# Shaping a minibinder against a MazG-like domain

The target is a Bacteroidota protein containing an NTP pyrophosphohydrolase MazG-like domain, and the sequence used is: MEISALQKIVRDRYFENDSKRGIYHTALWFHEEVGELSSAIASGNVENAKEEFADVLMWLLTMANIMNIDMEEIITTYLNNPGKLPAK

The starting design is a 93-residue minibinder: SNSEHDEFEFGPLPPLPAFRRELERSLARIRRDRVVTARLVEEAGRSTEPSGPSRRAAYQARLRTLYIMEDLAIRALRQVDENEAAEAAAASQ

Here is the predicted structure of the unmutated complex.
Amino acid sequence: MEISALQKIVRDRYFENDSKRGIYHTALWFHEEVGELSSAIASGNVENAKEEFADVLMWLLTMANIMNIDMEEIITTYLNNPGKLPAK
Amino acid sequence: SNSEHDEFEFGPLPPLPAFRRELERSLARIRRDRVVTARLVEEAGRSTEPSGPSRRAAYQARLRTLYIMEDLAIRALRQVDENEAAEAAAASQ
Repeated sequence: MEISALQKIVRDRYFENDSKRGIYHTALWFHEEVGELSSAIASGNVENAKEEFADVLMWLLTMANIMNIDMEEIITTYLNNPGKLPAK
Repeated sequence: SNSEHDEFEFGPLPPLPAFRRELERSLARIRRDRVVTARLVEEAGRSTEPSGPSRRAAYQARLRTLYIMEDLAIRALRQVDENEAAEAAAASQ
């Protein structure tokens, strides 16, 4: 599955509610999910970590949709122009 | 006890509770976590254990994240205020 296809699925299912929630609220929940993923990793709970990886990715794509950022386009740009990639 | 459904549904109609109340609960939790984490930074700074400096640095990083999350929650609540005001203005005509 391509990133653009996944991003479209997220948009088609959730964008009405996600756009009403707005970018600040969504960014807050993204931080919450990153915390949950970090906790699962620290505790060695692999099954929980799998779920938290998915949640983190879904919230990241939600933010991209609210901001009208095409994730595949920006990743493709980075990969195709390595001399222009940020250091580190 | 009475039915949970009947008691809850007979309460006053909340004006727009879904996002506002969730944000208020999140903000309150973030503020509590910030207080606790600040104490852990201080405690780790007083530690004589070899791990003290690294624990302090981890708590400081967490504290910075909590301040960012607090700012996001405040901005989100401001956006809710603006959205409610816009909806009220539209509904008035």

The target's site is helical. It includes a largely hydrophobic patch (Val10, Tyr14, Met58, Trp59), a ridge running from Tyr24 to His31, and several acidic residues (Glu32, Glu33, Glu36, Asp55). The binder has an N-terminal loop and two helices, and initially the helices make the contacts, on and around the ridge.

All structures and binding effects here come from computation, not measurement. Each step compares a variant with the parent, the best design so far.

## 1. M69T/L72I

For M69T/L72I, the predicted outcome is a loss of affinity. In the parent's second helix, Met69 rests on target Leu28, His31 and Glu32, and Leu72 on target Ala27 and Leu28. The variant cannot be placed reliably on the target. Both replacements are β-branched, which may suit the helix and its packing poorly, but their effects cannot be separated. The parent stays.

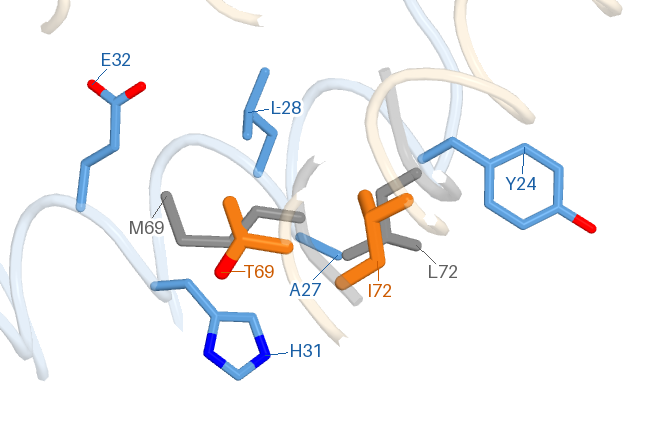
M69T/L72I near target Tyr24, Ala27, Leu28, His31 and Glu32, with old side chains gray, new ones orange and target residues blue. Each close-up shows one of several predicted models, with close polar atoms joined by dashes; only those that persist from model to model count as bonds in the text.

## 2. D6S/E7F

D6S/E7F is predicted to make the design a stronger binder. Neither acidic loop residue holds a steady contact in the parent. Now Ser6 and the backbone of Phe7 hydrogen-bond to target Asp55, while the new ring lies against target Val10, Tyr14, Met58 and Trp59. Binder His5 also gains hydrogen bonds to target Trp29, Glu32 and Trp59. Covering hydrophobic surface and removing negative charge near an acidic site plausibly both help. This variant becomes the parent.

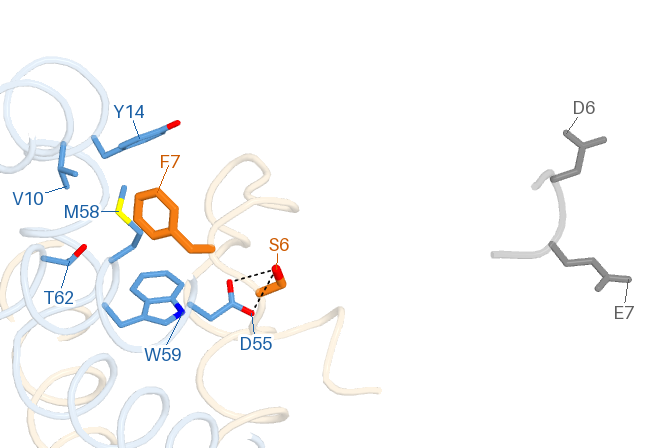
D6S/E7F near target Val10, Tyr14, Asp55, Met58 and Trp59, with the old binder overlaid on the new pose.

## 3. N2R

Against the target, the N2R form is expected to perform on a par with the parent. Binder Asn2 only grazes target Glu36 and Glu52, and arginine finds no lasting partner despite its complementary charge. The change is not kept.

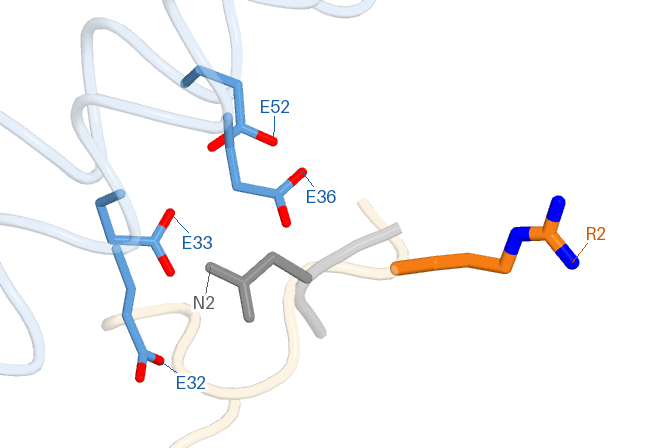
N2R near target Glu32, Glu33, Glu36 and Glu52.

## 4. E22D

The computed verdict on E22D is essentially unchanged binding. In the binder's first helix, Glu22 lightly touches target His25 and Trp29, whereas the shorter aspartate hydrogen-bonds to both. Such bonds may only repay the cost of displacing water. The parent stays.

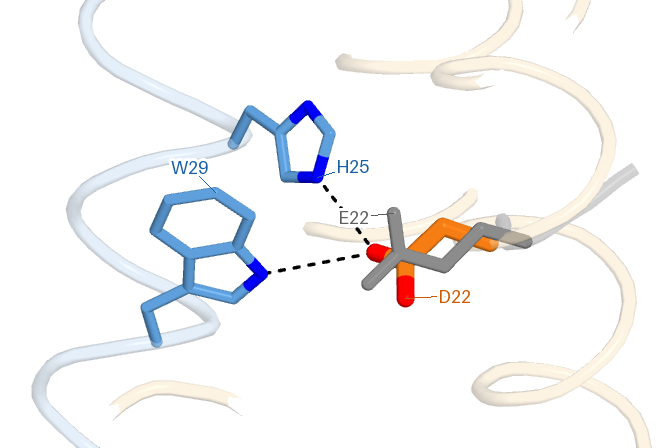
E22D beside target His25 and Trp29.

## 5. R75P

If the binder acquires R75P, the complex is predicted to be less stable. Either residue packs against target Tyr24, but the distant binder Phe10 loses its contact with target Trp59. Proline lacks an amide hydrogen and may distort the second helix, shifting the fit elsewhere. Arg75 is retained.

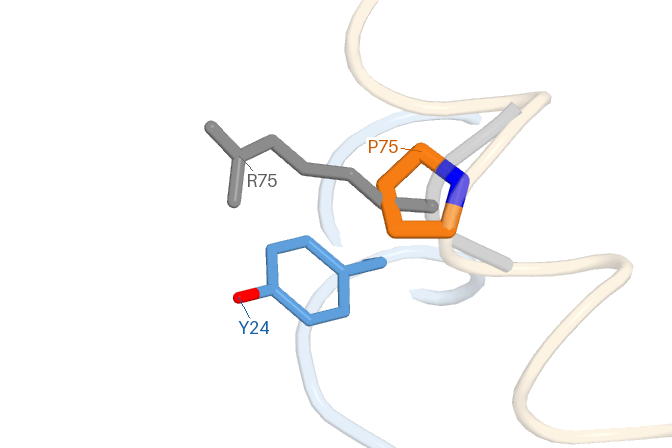
R75P beside target Tyr24.

## 6. L72R/A73F

Relative to the parent, L72R/A73F makes the modelled interaction far weaker. Binder Leu72 sits against target Tyr24, Ala27 and Leu28, and binder Ala73 just reaches the last of these. The variant has no dependable binding geometry, so a charge on nonpolar surface and crowding by the ring are only possible explanations. Both changes are dropped.

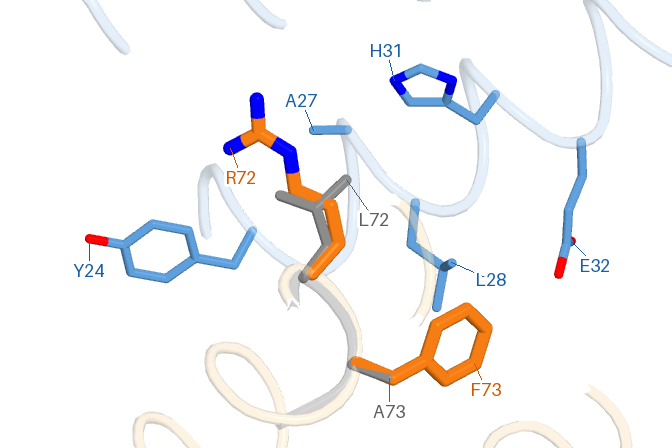
L72R/A73F overlaid on the parent's pose, near target Tyr24, Ala27, Leu28, His31 and Glu32.

## 7. E4P

For E4P, the predicted outcome is a gain of affinity. Binder Glu4 has no stable partner, whereas proline packs against target Glu32 and Glu36. Elsewhere, binder Pro12, Phe19 and Ser26 gain contacts with target Tyr14, Trp29 and Glu32, respectively, although binder Phe7 and Phe8 lose some packing. Proline probably stiffens the loop while relieving charge repulsion. This variant becomes the parent.

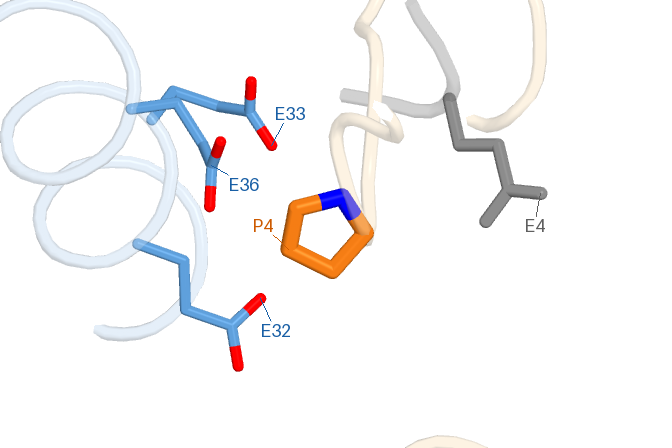
E4P near target Glu32, Glu33 and Glu36, with the old binder overlaid on the new pose.

## 8. F10R

F10R leaves the design an equally good binder, by prediction. In the loop, Phe10 lies on target Trp29 and Trp59. Arginine instead lies on target Tyr14 and Trp59 and forms a salt bridge with Asp18, but it also approaches the target's positive Arg21. These effects, along with shifts in other loop contacts, appear to cancel. The parent stays.

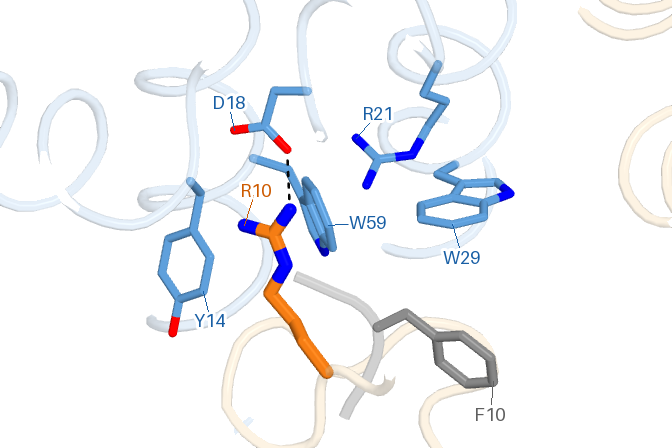
F10R among target Tyr14, Asp18, Arg21, Trp29 and Trp59.

## 9. F19D/N83T

The F19D/N83T form is predicted to perform worse than the parent. In the first helix, Phe19 covers target Arg21, His25 and Trp29, while aspartate merely brushes His25. In the second, Thr83 lacks the hydrogen bond that Asn83 makes to the backbone of target Lys20. Either loss, or the added charge, could be responsible. Neither change is kept.

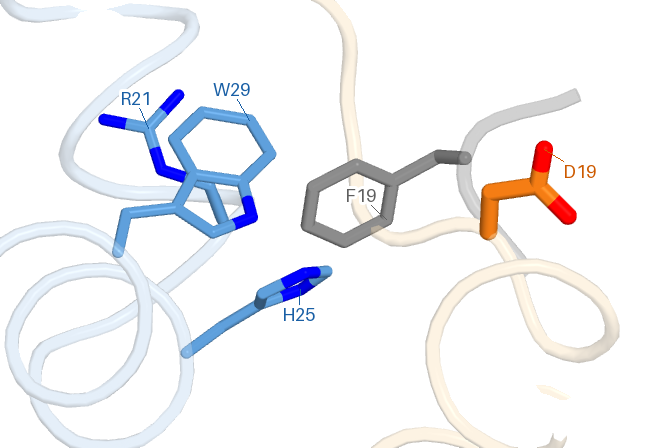
F19D near target Arg21, His25 and Trp29.

## 10. L13W/F19S

The computed verdict on L13W/F19S is reduced binding. Leu13, in the binder's loop, fits against target Asn17, Arg21 and His25, overlapping the surface that binder Phe19 covers. Neither replacement keeps a steady contact. Tryptophan may be too bulky and serine too small, though the pair does not show which matters. The parent stays.

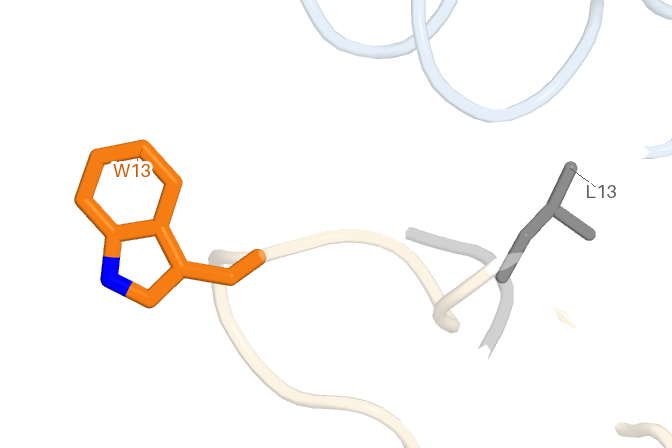
L13W, with the old binder overlaid on the new pose and no target residue near enough to draw.

## 11. P12I/L72Y/R75L

With P12I/L72Y/R75L, the modelled complex is probably less stable. In the second helix, Tyr72 keeps leucine's contacts and also reaches target His31, and Leu75 still meets target Tyr24. In the loop, Ile12 loses proline's contact with target Tyr14, binder Pro4 leaves target Glu32 and Glu36, and binder His5 loses its bond to target Trp29. A looser loop may outweigh the added helix packing. The parent stays.

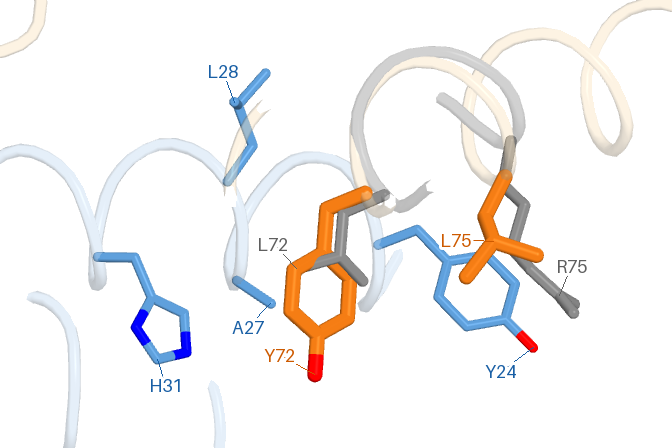
L72Y/R75L near target Tyr24, Ala27, Leu28 and His31.

## 12. F10R/F19Q/A86E

Relative to the parent, F10R/F19Q/A86E makes the predicted interaction stronger. Binder Arg10 again pairs with target Asp18, Gln19 only skims target His25, and Glu86, like the alanine it replaces in the second helix, makes no steady contact. Binder Phe7 and Phe8 regain packing on target Val10 and Met58, but they also do so in step 8, where F10R alone is neutral. The contacts therefore do not explain the gain. All three changes pass into the new parent.

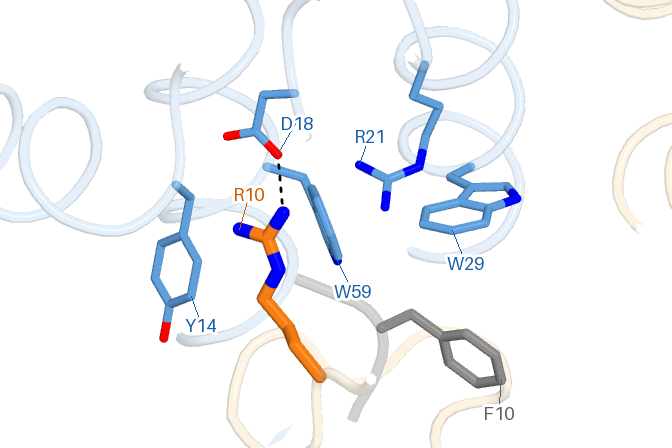
F10R beside target Tyr14, Asp18, Arg21, Trp29 and Trp59.

## 13. S6G/D81A/N83D

For S6G/D81A/N83D, the prediction is little change in affinity. Before and after, binder position 6 grazes target Glu33, Asp55 and Trp59, position 83 grazes target Lys20, and position 81 has no steady partner. These side chains seem to contribute little in this parent, which is retained.

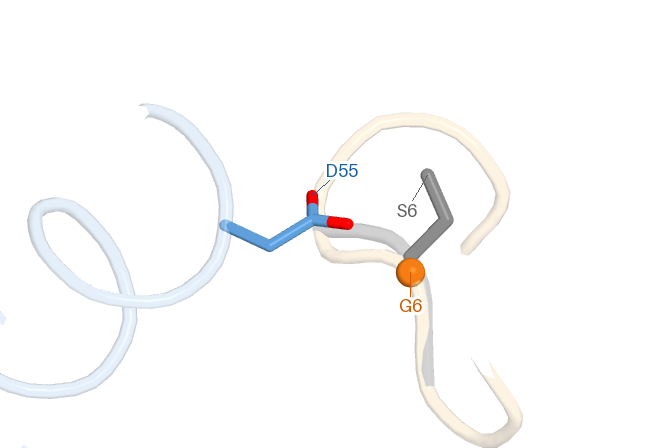
S6G beside target Asp55.

## 14. S6N/F7I/L72H

S6N/F7I/L72H is expected to leave a far weaker binder. Ile7 keeps the backbone bond to target Asp55 and the packing on Met58 and Trp59, but misses Val10 and Tyr14. Binder Phe8 also comes away from target Ala54 and Met58. His72 puts a polar ring on target Tyr24, Ala27 and Leu28, and Asn6 hydrogen-bonds to target Glu51. Poorer hydrophobic packing in either region is a plausible cause, though no change is isolated. The parent stays.

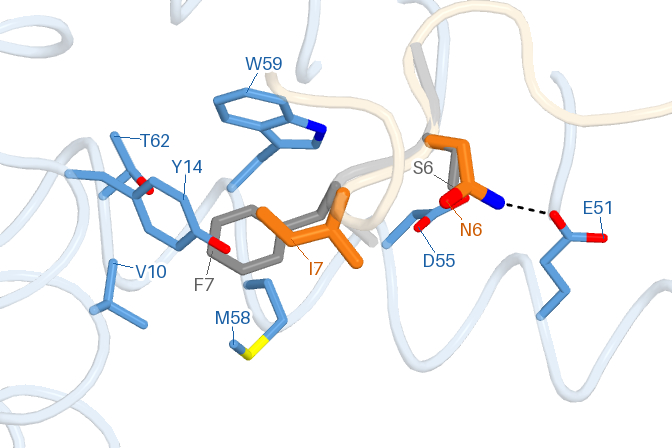
S6N/F7I near target Val10, Tyr14, Glu51, Asp55, Met58 and Trp59.

## 15. S1N

In the model, the S1N form performs about as well as the parent. Binder Ser1 scarcely reaches target Glu51 and Asp55, while asparagine packs against Glu51 and hydrogen-bonds to it. A bond at a presumably mobile chain end may be worth little. The change is not kept.

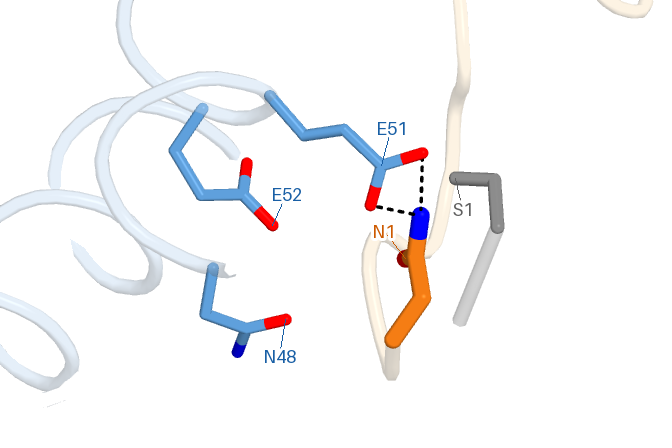
S1N near target Asn48, Glu51 and Glu52, with the old binder overlaid on the new pose.

## 16. R75M

The predicted verdict on R75M is unchanged binding. Methionine rests on target Tyr24 as arginine does, suggesting that this helical position needs no positive charge. The parent keeps Arg75.

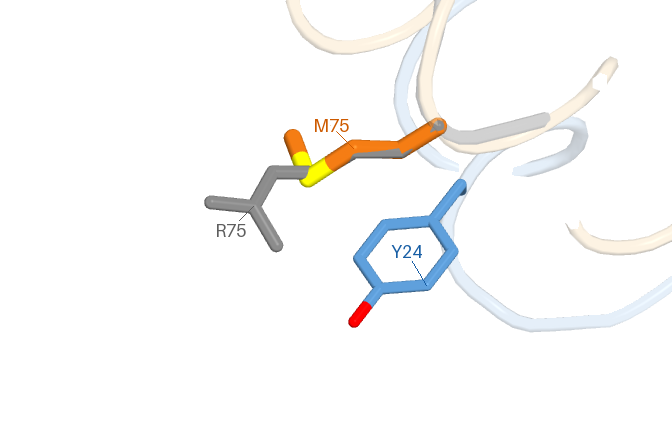
R75M beside target Tyr24.

## 17. S3K/F7W

If the binder acquires S3K/F7W, the complex is expected to be about as stable as before. Trp7 preserves phenylalanine's contacts and adds a hydrogen bond to target Thr62, and binder Ser6 regains its bond to target Asp55. Lys3, however, gives up serine's bonds to target Glu33 and Asp55. The changes may offset each other, or both may matter little. The parent stays.

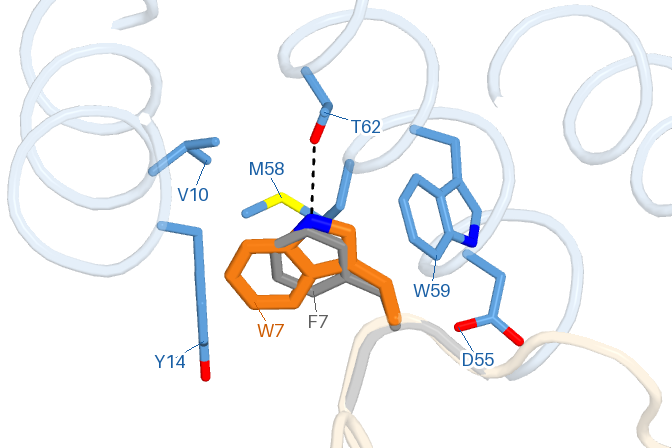
F7W among target Val10, Tyr14, Asp55, Met58, Trp59 and Thr62.

## The final design and what the target favors

The best design is that of step 12, carrying E4P/D6S/E7F/F10R/F19Q/A86E: SNSPHSFFERGPLPPLPAQRRELERSLARIRRDRVVTARLVEEAGRSTEPSGPSRRAAYQARLRTLYIMEDLAIRALRQVDENEAEEAAAASQ

It is predicted to bind far better than the starting design, and its interface is modelled with confidence.

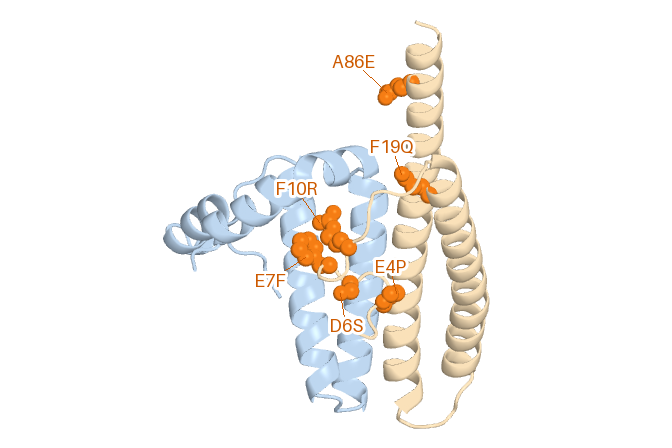
The final complex, with the target pale blue, the binder pale orange and side chains that differ from the start as orange spheres.

The predictions favor a binder that engages the target with its loop as well as its helices. In the loop, they favor an aromatic residue at position 7, spanning target Val10, Tyr14, Met58 and Trp59, along with proline at 4 and a small, neutral residue at 6. Binder Ser3 and His5 supply hydrogen bonds to the acidic surface, and Phe8 and Leu13 add packing. Position 10 accepts phenylalanine or arginine, with arginine part of a gain only alongside F19Q/A86E.

In the helices, the favored design keeps Met69 and Leu72 against target Leu28, and Leu23 and Ala76 against target His25. Binder Arg29 pairs with target Glu32, and either arginine or methionine at 75 covers target Tyr24.

The predictions argue against proline at 75 and against acidic residues where the loop approaches the target's carboxylates. Less certainly, because these changes come in combinations, they disfavor replacing binder Leu13, Met69 or Leu72, shrinking Phe7, or placing aspartate or serine at 19. An extra hydrogen bond or salt bridge alone brings no predicted gain in these steps.